# Designing a minibinder against kinesin light chain

The target is kinesin light chain from leotiomyceta.

Target sequence: METRKKKLGVDHPDTLLSMNNLACTWEEQGKVAEALCLQTECVRRCQHVFKPDHPHFRTILATLEKWEAEHPDVNIALRLENVSLKPGGV

Starting binder: SNSFILRIIARIVAILLNFAEKKKLKKMQPVLEKIVEKLEKEKGLSVDAIEEILDEYIDELSKFYTKKSFKKVKKALKELFKEIKEELQ

A model of the two together, with the target as the first chain:
């Protein structure tokens, strides 16, 4: 996974940091649902770029987990819609 | 809010950032926010509407890519739109 997907995936660490910065901006603006969705996509992509214990990945994941805990109603609503709208999505 | 459109927006943003010249990522952020705002305001969101909105910004976006990387972005977006059309059926 790491060897070929690191090269073929072409998600540079700077790209992931930019996604995280944008998500943080949206959360500060009160765009919580948007921030959660962007940060979730950011975390998903991090899994193909960083080792699990990499400091940047741990910080990005911790930020997502923090926002999920701070906004449980929004998080639950997003997860229920996701299951309903994406039953076989890849 | 509609989580489906928000997840699509996140995937579009990821694609747009992925091939951009890294030194230009900060300057790209205001353009991305304009695109996202327009996508969120679109009431009858469809693949055609998403494409029309992105087309409004194509010249502004092109400044953040090489010709080769911009072709890759367009290809990745077309593949995303195929997936969205299939999910809506």
């Amino acid at each position: 996974m790491e060897t070929r997907k690191k090269k073929l995936g072409v998600d540079h660490p700077d790209t992931l940091l930019s996604m995280n910065n944008l998500a943080c901006t949206w959360e500060e603006q009160g765009k919580v649902a948007e921030a959660l969705c962007l940060q979730t996509e950011c975390v998903r992509r991090c899994q193909h770029v960083f080792k699990p214990d990499h400091p940047h990945f741990r910080t990005i994941l911790a930020t997502l987990e923090k926002w999920e805990a701070e906004h449980p109603d929004v998080n639950i609503a997003l997860r229920l819609e996701n299951v309903s709208l994406k039953p076989g999505g890849v | 809010s509609n989580s489906f459109i928000l997840r699509i927006i996140a995937r579009i943003v990821a694609i747009l950032l992925n091939f951009a010249e890294k030194k230009k990522l900060k300057k790209m952020q205001p353009v991305l926010e304009k695109i996202v705002e327009k996508l969120e305001k679109e009431k009858g969101l469809s693949v055609d509407a998403i494409e029309e909105i992105l087309d409004e910004y194509i010249d502004e976006l092109s400044k953040f890519y090489t010709k080769k990387s911009f072709k890759k972005v367009k290809k990745a977006l077309k593949e995303l739109f195929k997936e969205i059309k299939e999910e809506l059926q």

All structures and effects described here are computational predictions of the binding interface, not measurements.

## The start of helix 1 and the face of helix 2

With L6N and R7E in place, the binder is predicted to underperform the starting design. Binder L6 packs against target A33, E34 and C37, whereas the more polar asparagine loses A33. Binder R7 hydrogen-bonds to target N82, which glutamate only grazes. Either loss could matter, and neither substitution is kept.

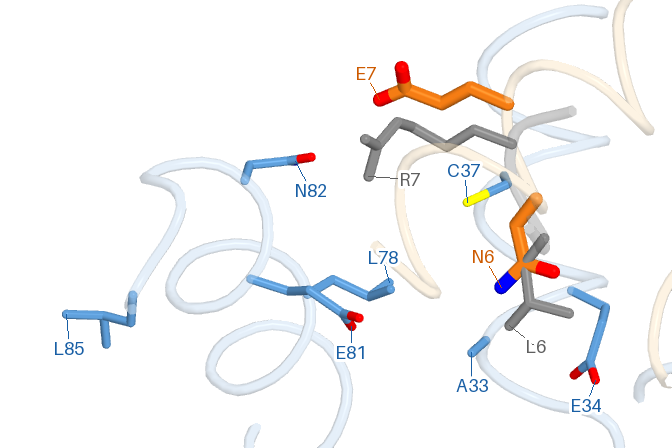
L6N and R7E near target A33, E34, C37 and N82, with old side chains gray, new ones orange and target residues blue. In every panel, a dashed line is a polar contact in that particular model; only those that persist from model to model count as bonds in the text.

Introducing Q29H and E40K into the starting binder raises its predicted affinity. Histidine retains the glutamine's packing on target L22, adds N21 and hydrogen-bonds to target S18. At binder position 40, a like-charge approach to target E34 becomes a salt bridge. Both changes plausibly help, and together they give the best design so far.

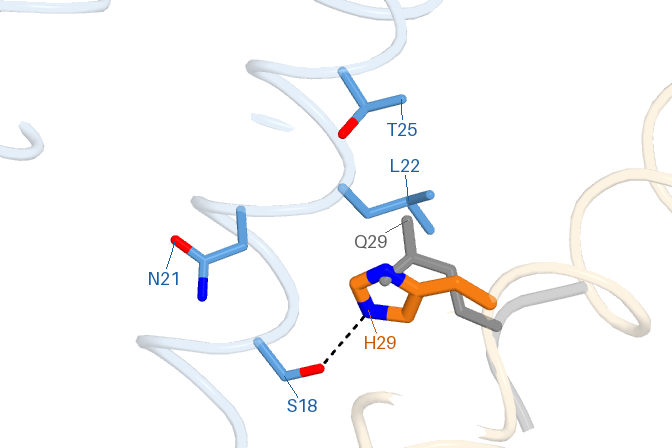
Q29H beside target S18, N21 and L22.

Predicted affinity following L32M and V36Y turns out about unchanged. Methionine, like leucine, only brushes target L22. Tyrosine trades the valine's packing on target W26 for K31 and E34, hydrogen-bonding to the latter, while binder K40 loses its salt bridge. Gains and losses may cancel, and the pair is not retained.

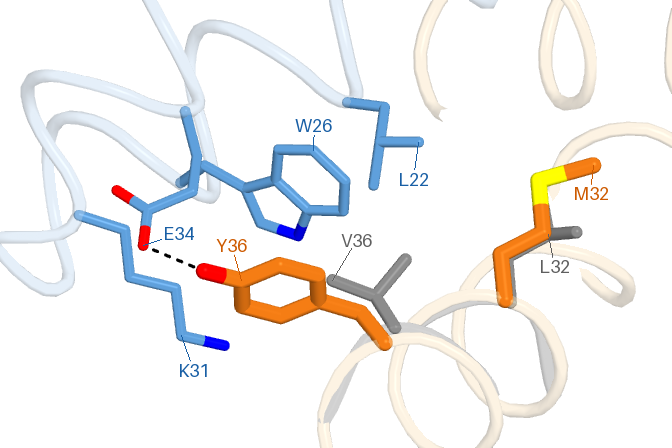
V36Y and L32M with target L22, W26, K31 and E34.

## The middle of helix 1

Following A10D and A14Q, the binder is expected to bind far less tightly than the best design so far. Binder A10 normally rests on target L38 and E41, and A14 on target M19 and R45. The variant has no reliable predicted pose, so we can only infer that larger, polar side chains fit this close-packed face poorly. Both alanines stay.

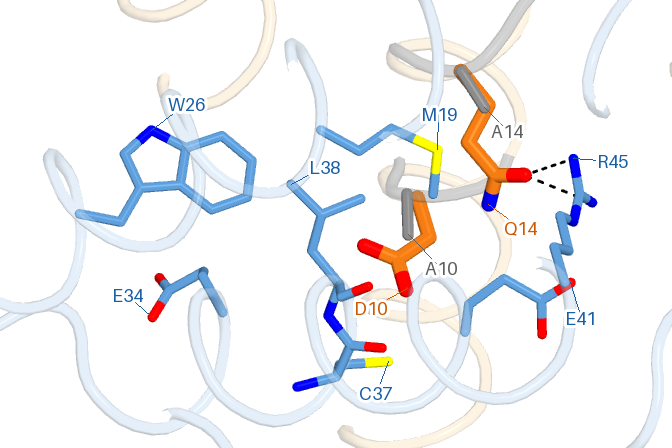
A10D and A14Q with target M19, L38, E41 and R45.

Under V13R and I15M, modelled binding is severely impaired, and again the pose is uncertain. Binder V13 packs on target L38, while I15 has no steady target contact. A long, charged arginine at a hydrophobic contact is the likelier culprit, although the two effects cannot be separated. The pair is dropped.

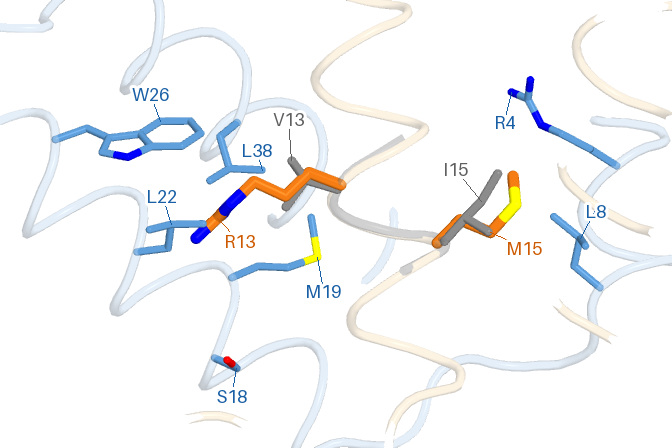
V13R and I15M, laid onto the earlier design's pose, with target M19, L22, W26 and L38.

With A10N and F19Y in place, the model falls far short of the best design so far. Asparagine hydrogen-bonds to the backbone of target C37 and packs on C37 and L38, but gives up E41. Tyrosine loses the phenylalanine's contact with target L8. Binder V13 also leaves target L38, and binder A14 leaves target R45, suggesting that the helix is displaced. Neither substitution is kept.

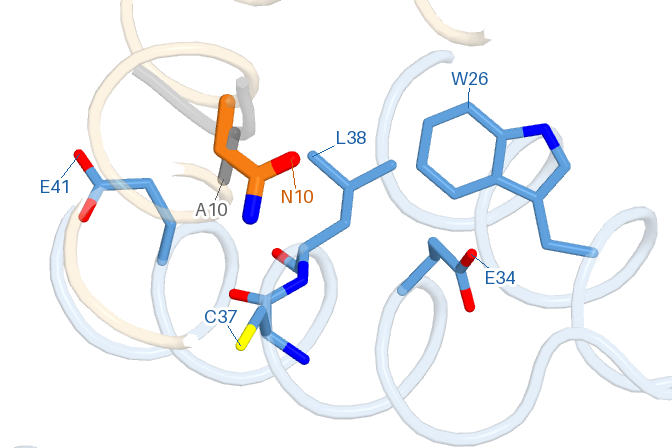
A10N beside target C37, L38 and E41.

Introducing A14V and K22E lowers predicted affinity. Valine keeps the alanine's contacts with target M19 and R45 and adds E41, though extra contact need not mean a better fit. Binder K22 packs on target H12, whereas glutamate sits against the similarly charged target D14. Repulsion, crowding or both may be responsible, and the pair is set aside.

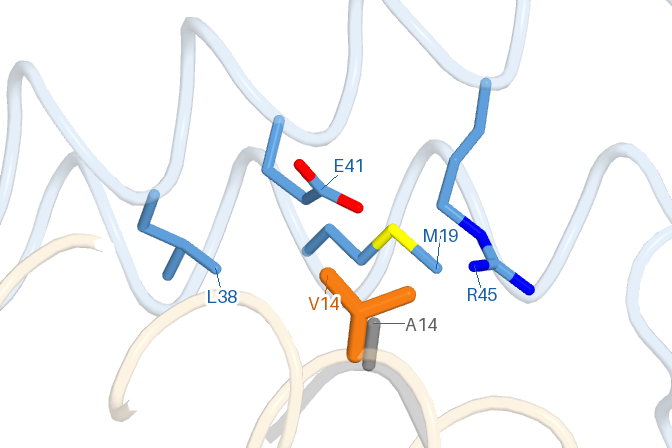
A14V among target M19, L38, E41 and R45.

## The target's G9–H12 loop and the surface around W26

Computed affinity following N18Y and L25R turns out lower. Binder N18 packs on target D11 and T15. Tyrosine spreads over G9, V10, H12 and T15 and hydrogen-bonds to the G9 backbone. Arginine replaces the leucine's packing on target D14 and S18 with a hydrogen bond to S18. The new bonds apparently do not repay what is lost, so N18 and L25 stay.

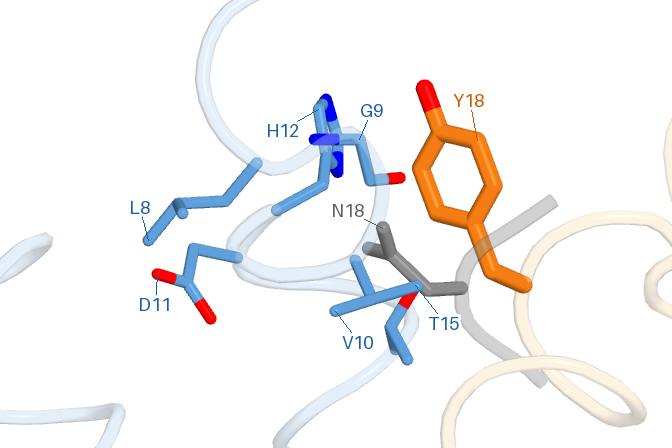
N18Y against target G9, V10, D11, H12 and T15.

Following E33D and E37Q, the binder is predicted to bind about as tightly as the best design so far. Binder E33 only skims the target, while the shorter aspartate hydrogen-bonds to target W26. Neutral glutamine, however, loses the salt bridge from binder E37 to target K31. These effects may offset each other, and neither substitution is carried forward.

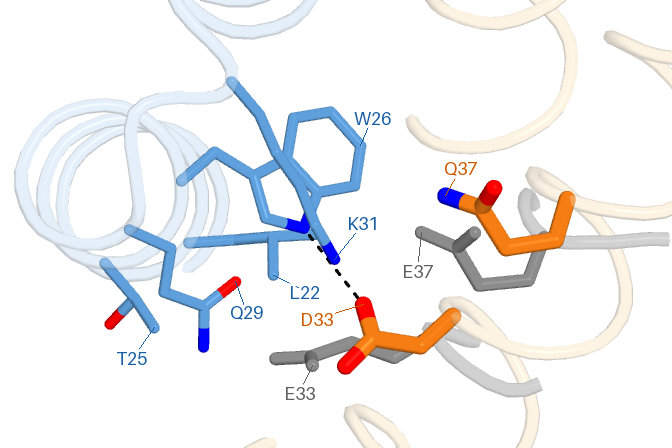
E33D and E37Q near target W26, Q29 and K31.

Under L6M and N18T, predicted binding is impaired. Methionine keeps target E34 and C37 but loses A33, just as asparagine did, so hydrophobicity alone may not replace the shape of leucine. Threonine makes only glancing contact with target D11 and T15, where binder N18 packs. Both substitutions are discarded.

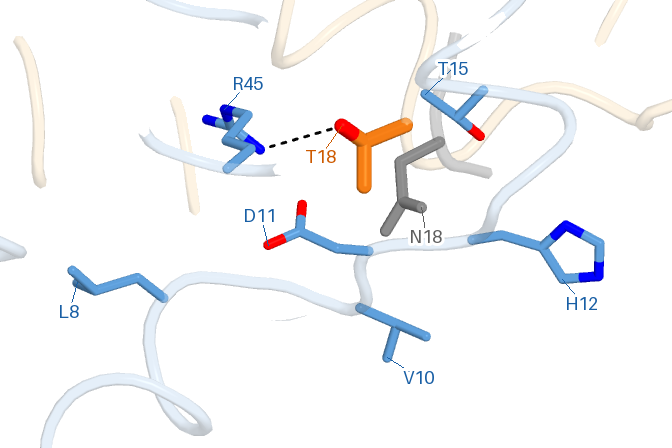
N18T near target V10, D11, T15 and R45.

With A10E and V36H in place, the binder appears, in the prediction, far weaker than the best design so far. Glutamate still packs on target L38 and E41 and adds C37, but it puts negative charge beside E41, and binder A14 loses target R45. Histidine keeps the valine's contact with target W26 and adds K31 and E34. Three designs replacing A10 now fare very badly, which points to that position without isolating it. The pair is dropped.

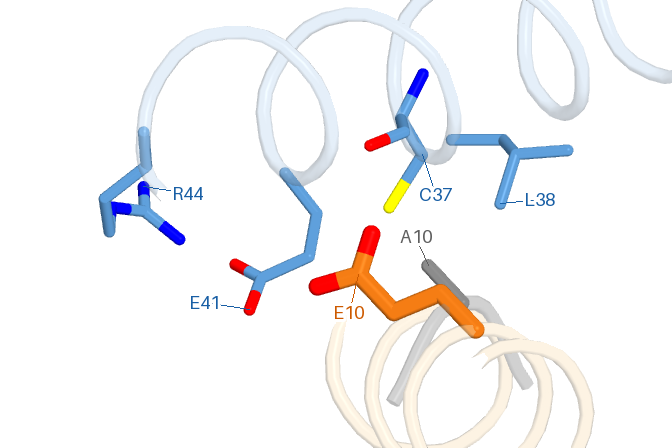
A10E beside target C37, L38, E41 and R44.

## The outer contacts and the helices behind them

Introducing S3A and E33T raises predicted affinity over the best design so far. Alanine keeps the serine's packing and backbone hydrogen bond with target E81 and adds packing on target L78. Threonine turns the glutamate's loose contacts into a hydrogen bond to target W26, and binder L32 settles onto target L22. Aspartate also bonded to W26 without a net gain, but in a design that lost the salt bridge to target K31, so the bond's own value is unclear. Both substitutions join Q29H and E40K in the new best design so far.

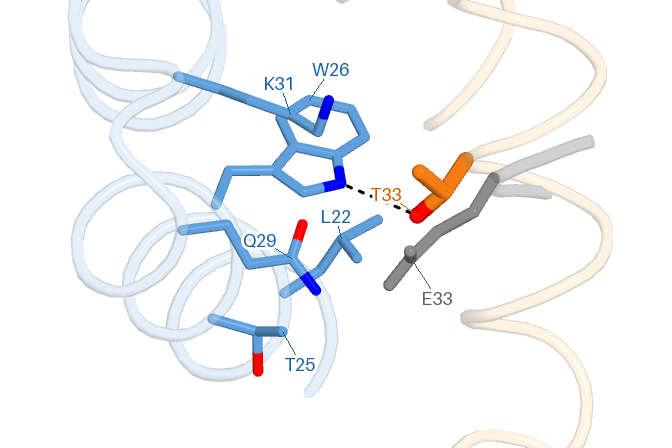
E33T with target L22, T25, W26, Q29 and K31.

Predicted affinity following E37D and I84V turns out essentially unchanged. Aspartate preserves the salt bridge to target K31 and avoids the glutamate's approach to target E34, with no evident benefit. Binder position 84, in helix 4, has no steady target contact with either side chain. The pair is not adopted.

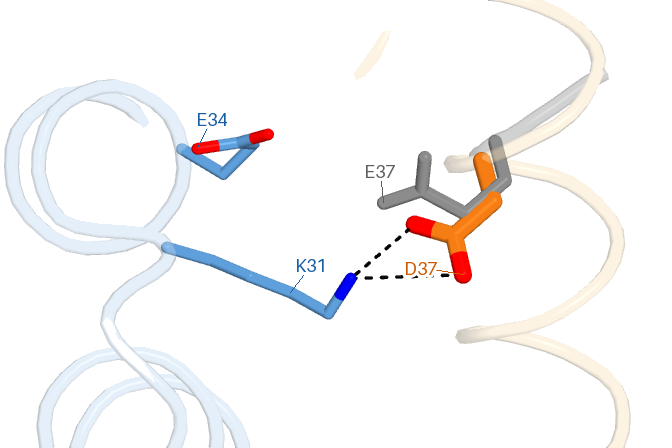
E37D with target K31 and E34.

Following N18E and L25Q, the binder is expected to bind less tightly. In the best design so far, binder N18 hydrogen-bonds to target T15 and the G9 backbone. Glutamate bonds to the target's V10 backbone instead and loses T15. Glutamine, like arginine earlier, swaps the leucine's packing for a hydrogen bond to target S18, and here binder H29 loses its own bond to that serine. Binder K22 gains a salt bridge to target D14, apparently too little compensation, and neither substitution is kept.

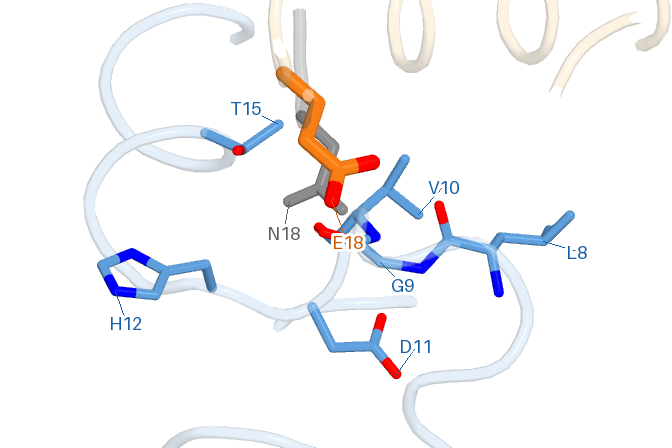
N18E beside target G9, V10 and T15.

Under F4Y and R11D, modelled binding is greatly impaired. Tyrosine loses the phenylalanine's packing on target L85. Binder R11 only grazes target E41 and R45, but aspartate places a like charge near E41, and binder A14 loses target R45. This suggests that even a marginal contact can be sensitive to charge, though the lost aromatic packing may share the blame. The pair is discarded.

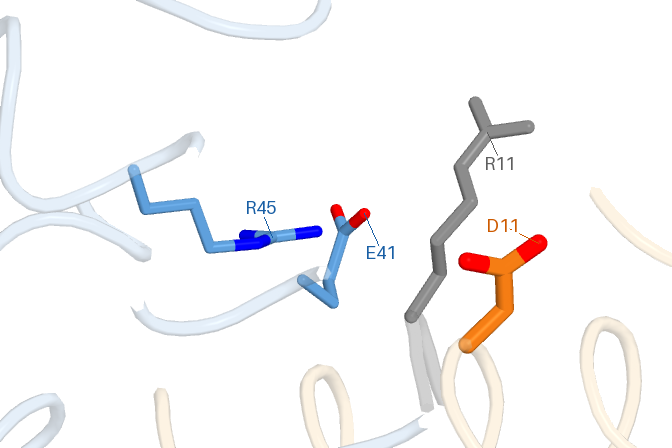
R11D near target E41 and R45.

With A14I and F19V in place, the binder is predicted to underperform the best design so far. Isoleucine adds target E41 to the alanine's contacts with M19 and R45, while binder A10 loses E41. Binder F19 has no steady contact in this background, and valine just brushes target L8. As with A14V, added bulk may disturb the seating of helix 1, so the pair is not kept.

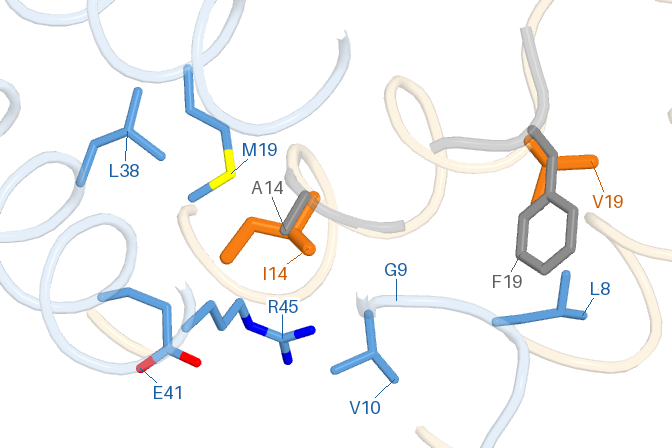
A14I and F19V with target L8, M19, E41 and R45.

## The whole interface

The best design overall carries S3A, Q29H, E33T and E40K. It has a confidently modelled interface and is predicted to bind far better than the starting design.

Final binder: SNAFILRIIARIVAILLNFAEKKKLKKMHPVLTKIVEKLKKEKGLSVDAIEEILDEYIDELSKFYTKKSFKKVKKALKELFKEIKEELQ

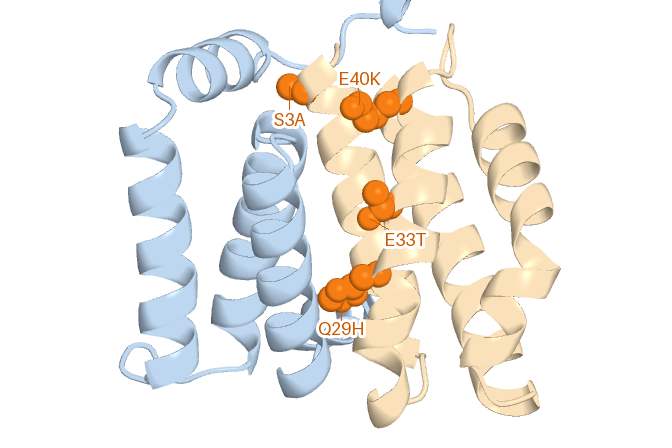
The final complex, with the target pale blue, the binder pale orange and side chains that differ from the start as orange spheres.

Because substitutions come in pairs, the preferences of single positions remain inferences. On binder helix 1, the predictions favor small, nonpolar side chains: A10, V13 and A14 against target M19, L38, E41 and R45. Around them, they favor alanine at binder position 3 by target L78 and E81, phenylalanine at 4 on L85, leucine at 6 on A33, E34 and C37, and asparagine at 18 for the G9 backbone and T15. Binder L17 also packs on target S18 and M19, but is never varied.

On binder helix 2, they favor leucine at 25 on target D14 and S18, histidine at 29 for S18, N21 and L22, and threonine at 33 for W26. Complementary charges suit this helix, with an acid at 37 facing target K31 and lysine at 40 facing target E34. Binder positions 32 and 36 seem more tolerant.

The predictions argue against larger or polar side chains at binder positions 10, 13 and 14, against acids near target E41 or D14, and against trading the packing of binder L25 for a hydrogen bond.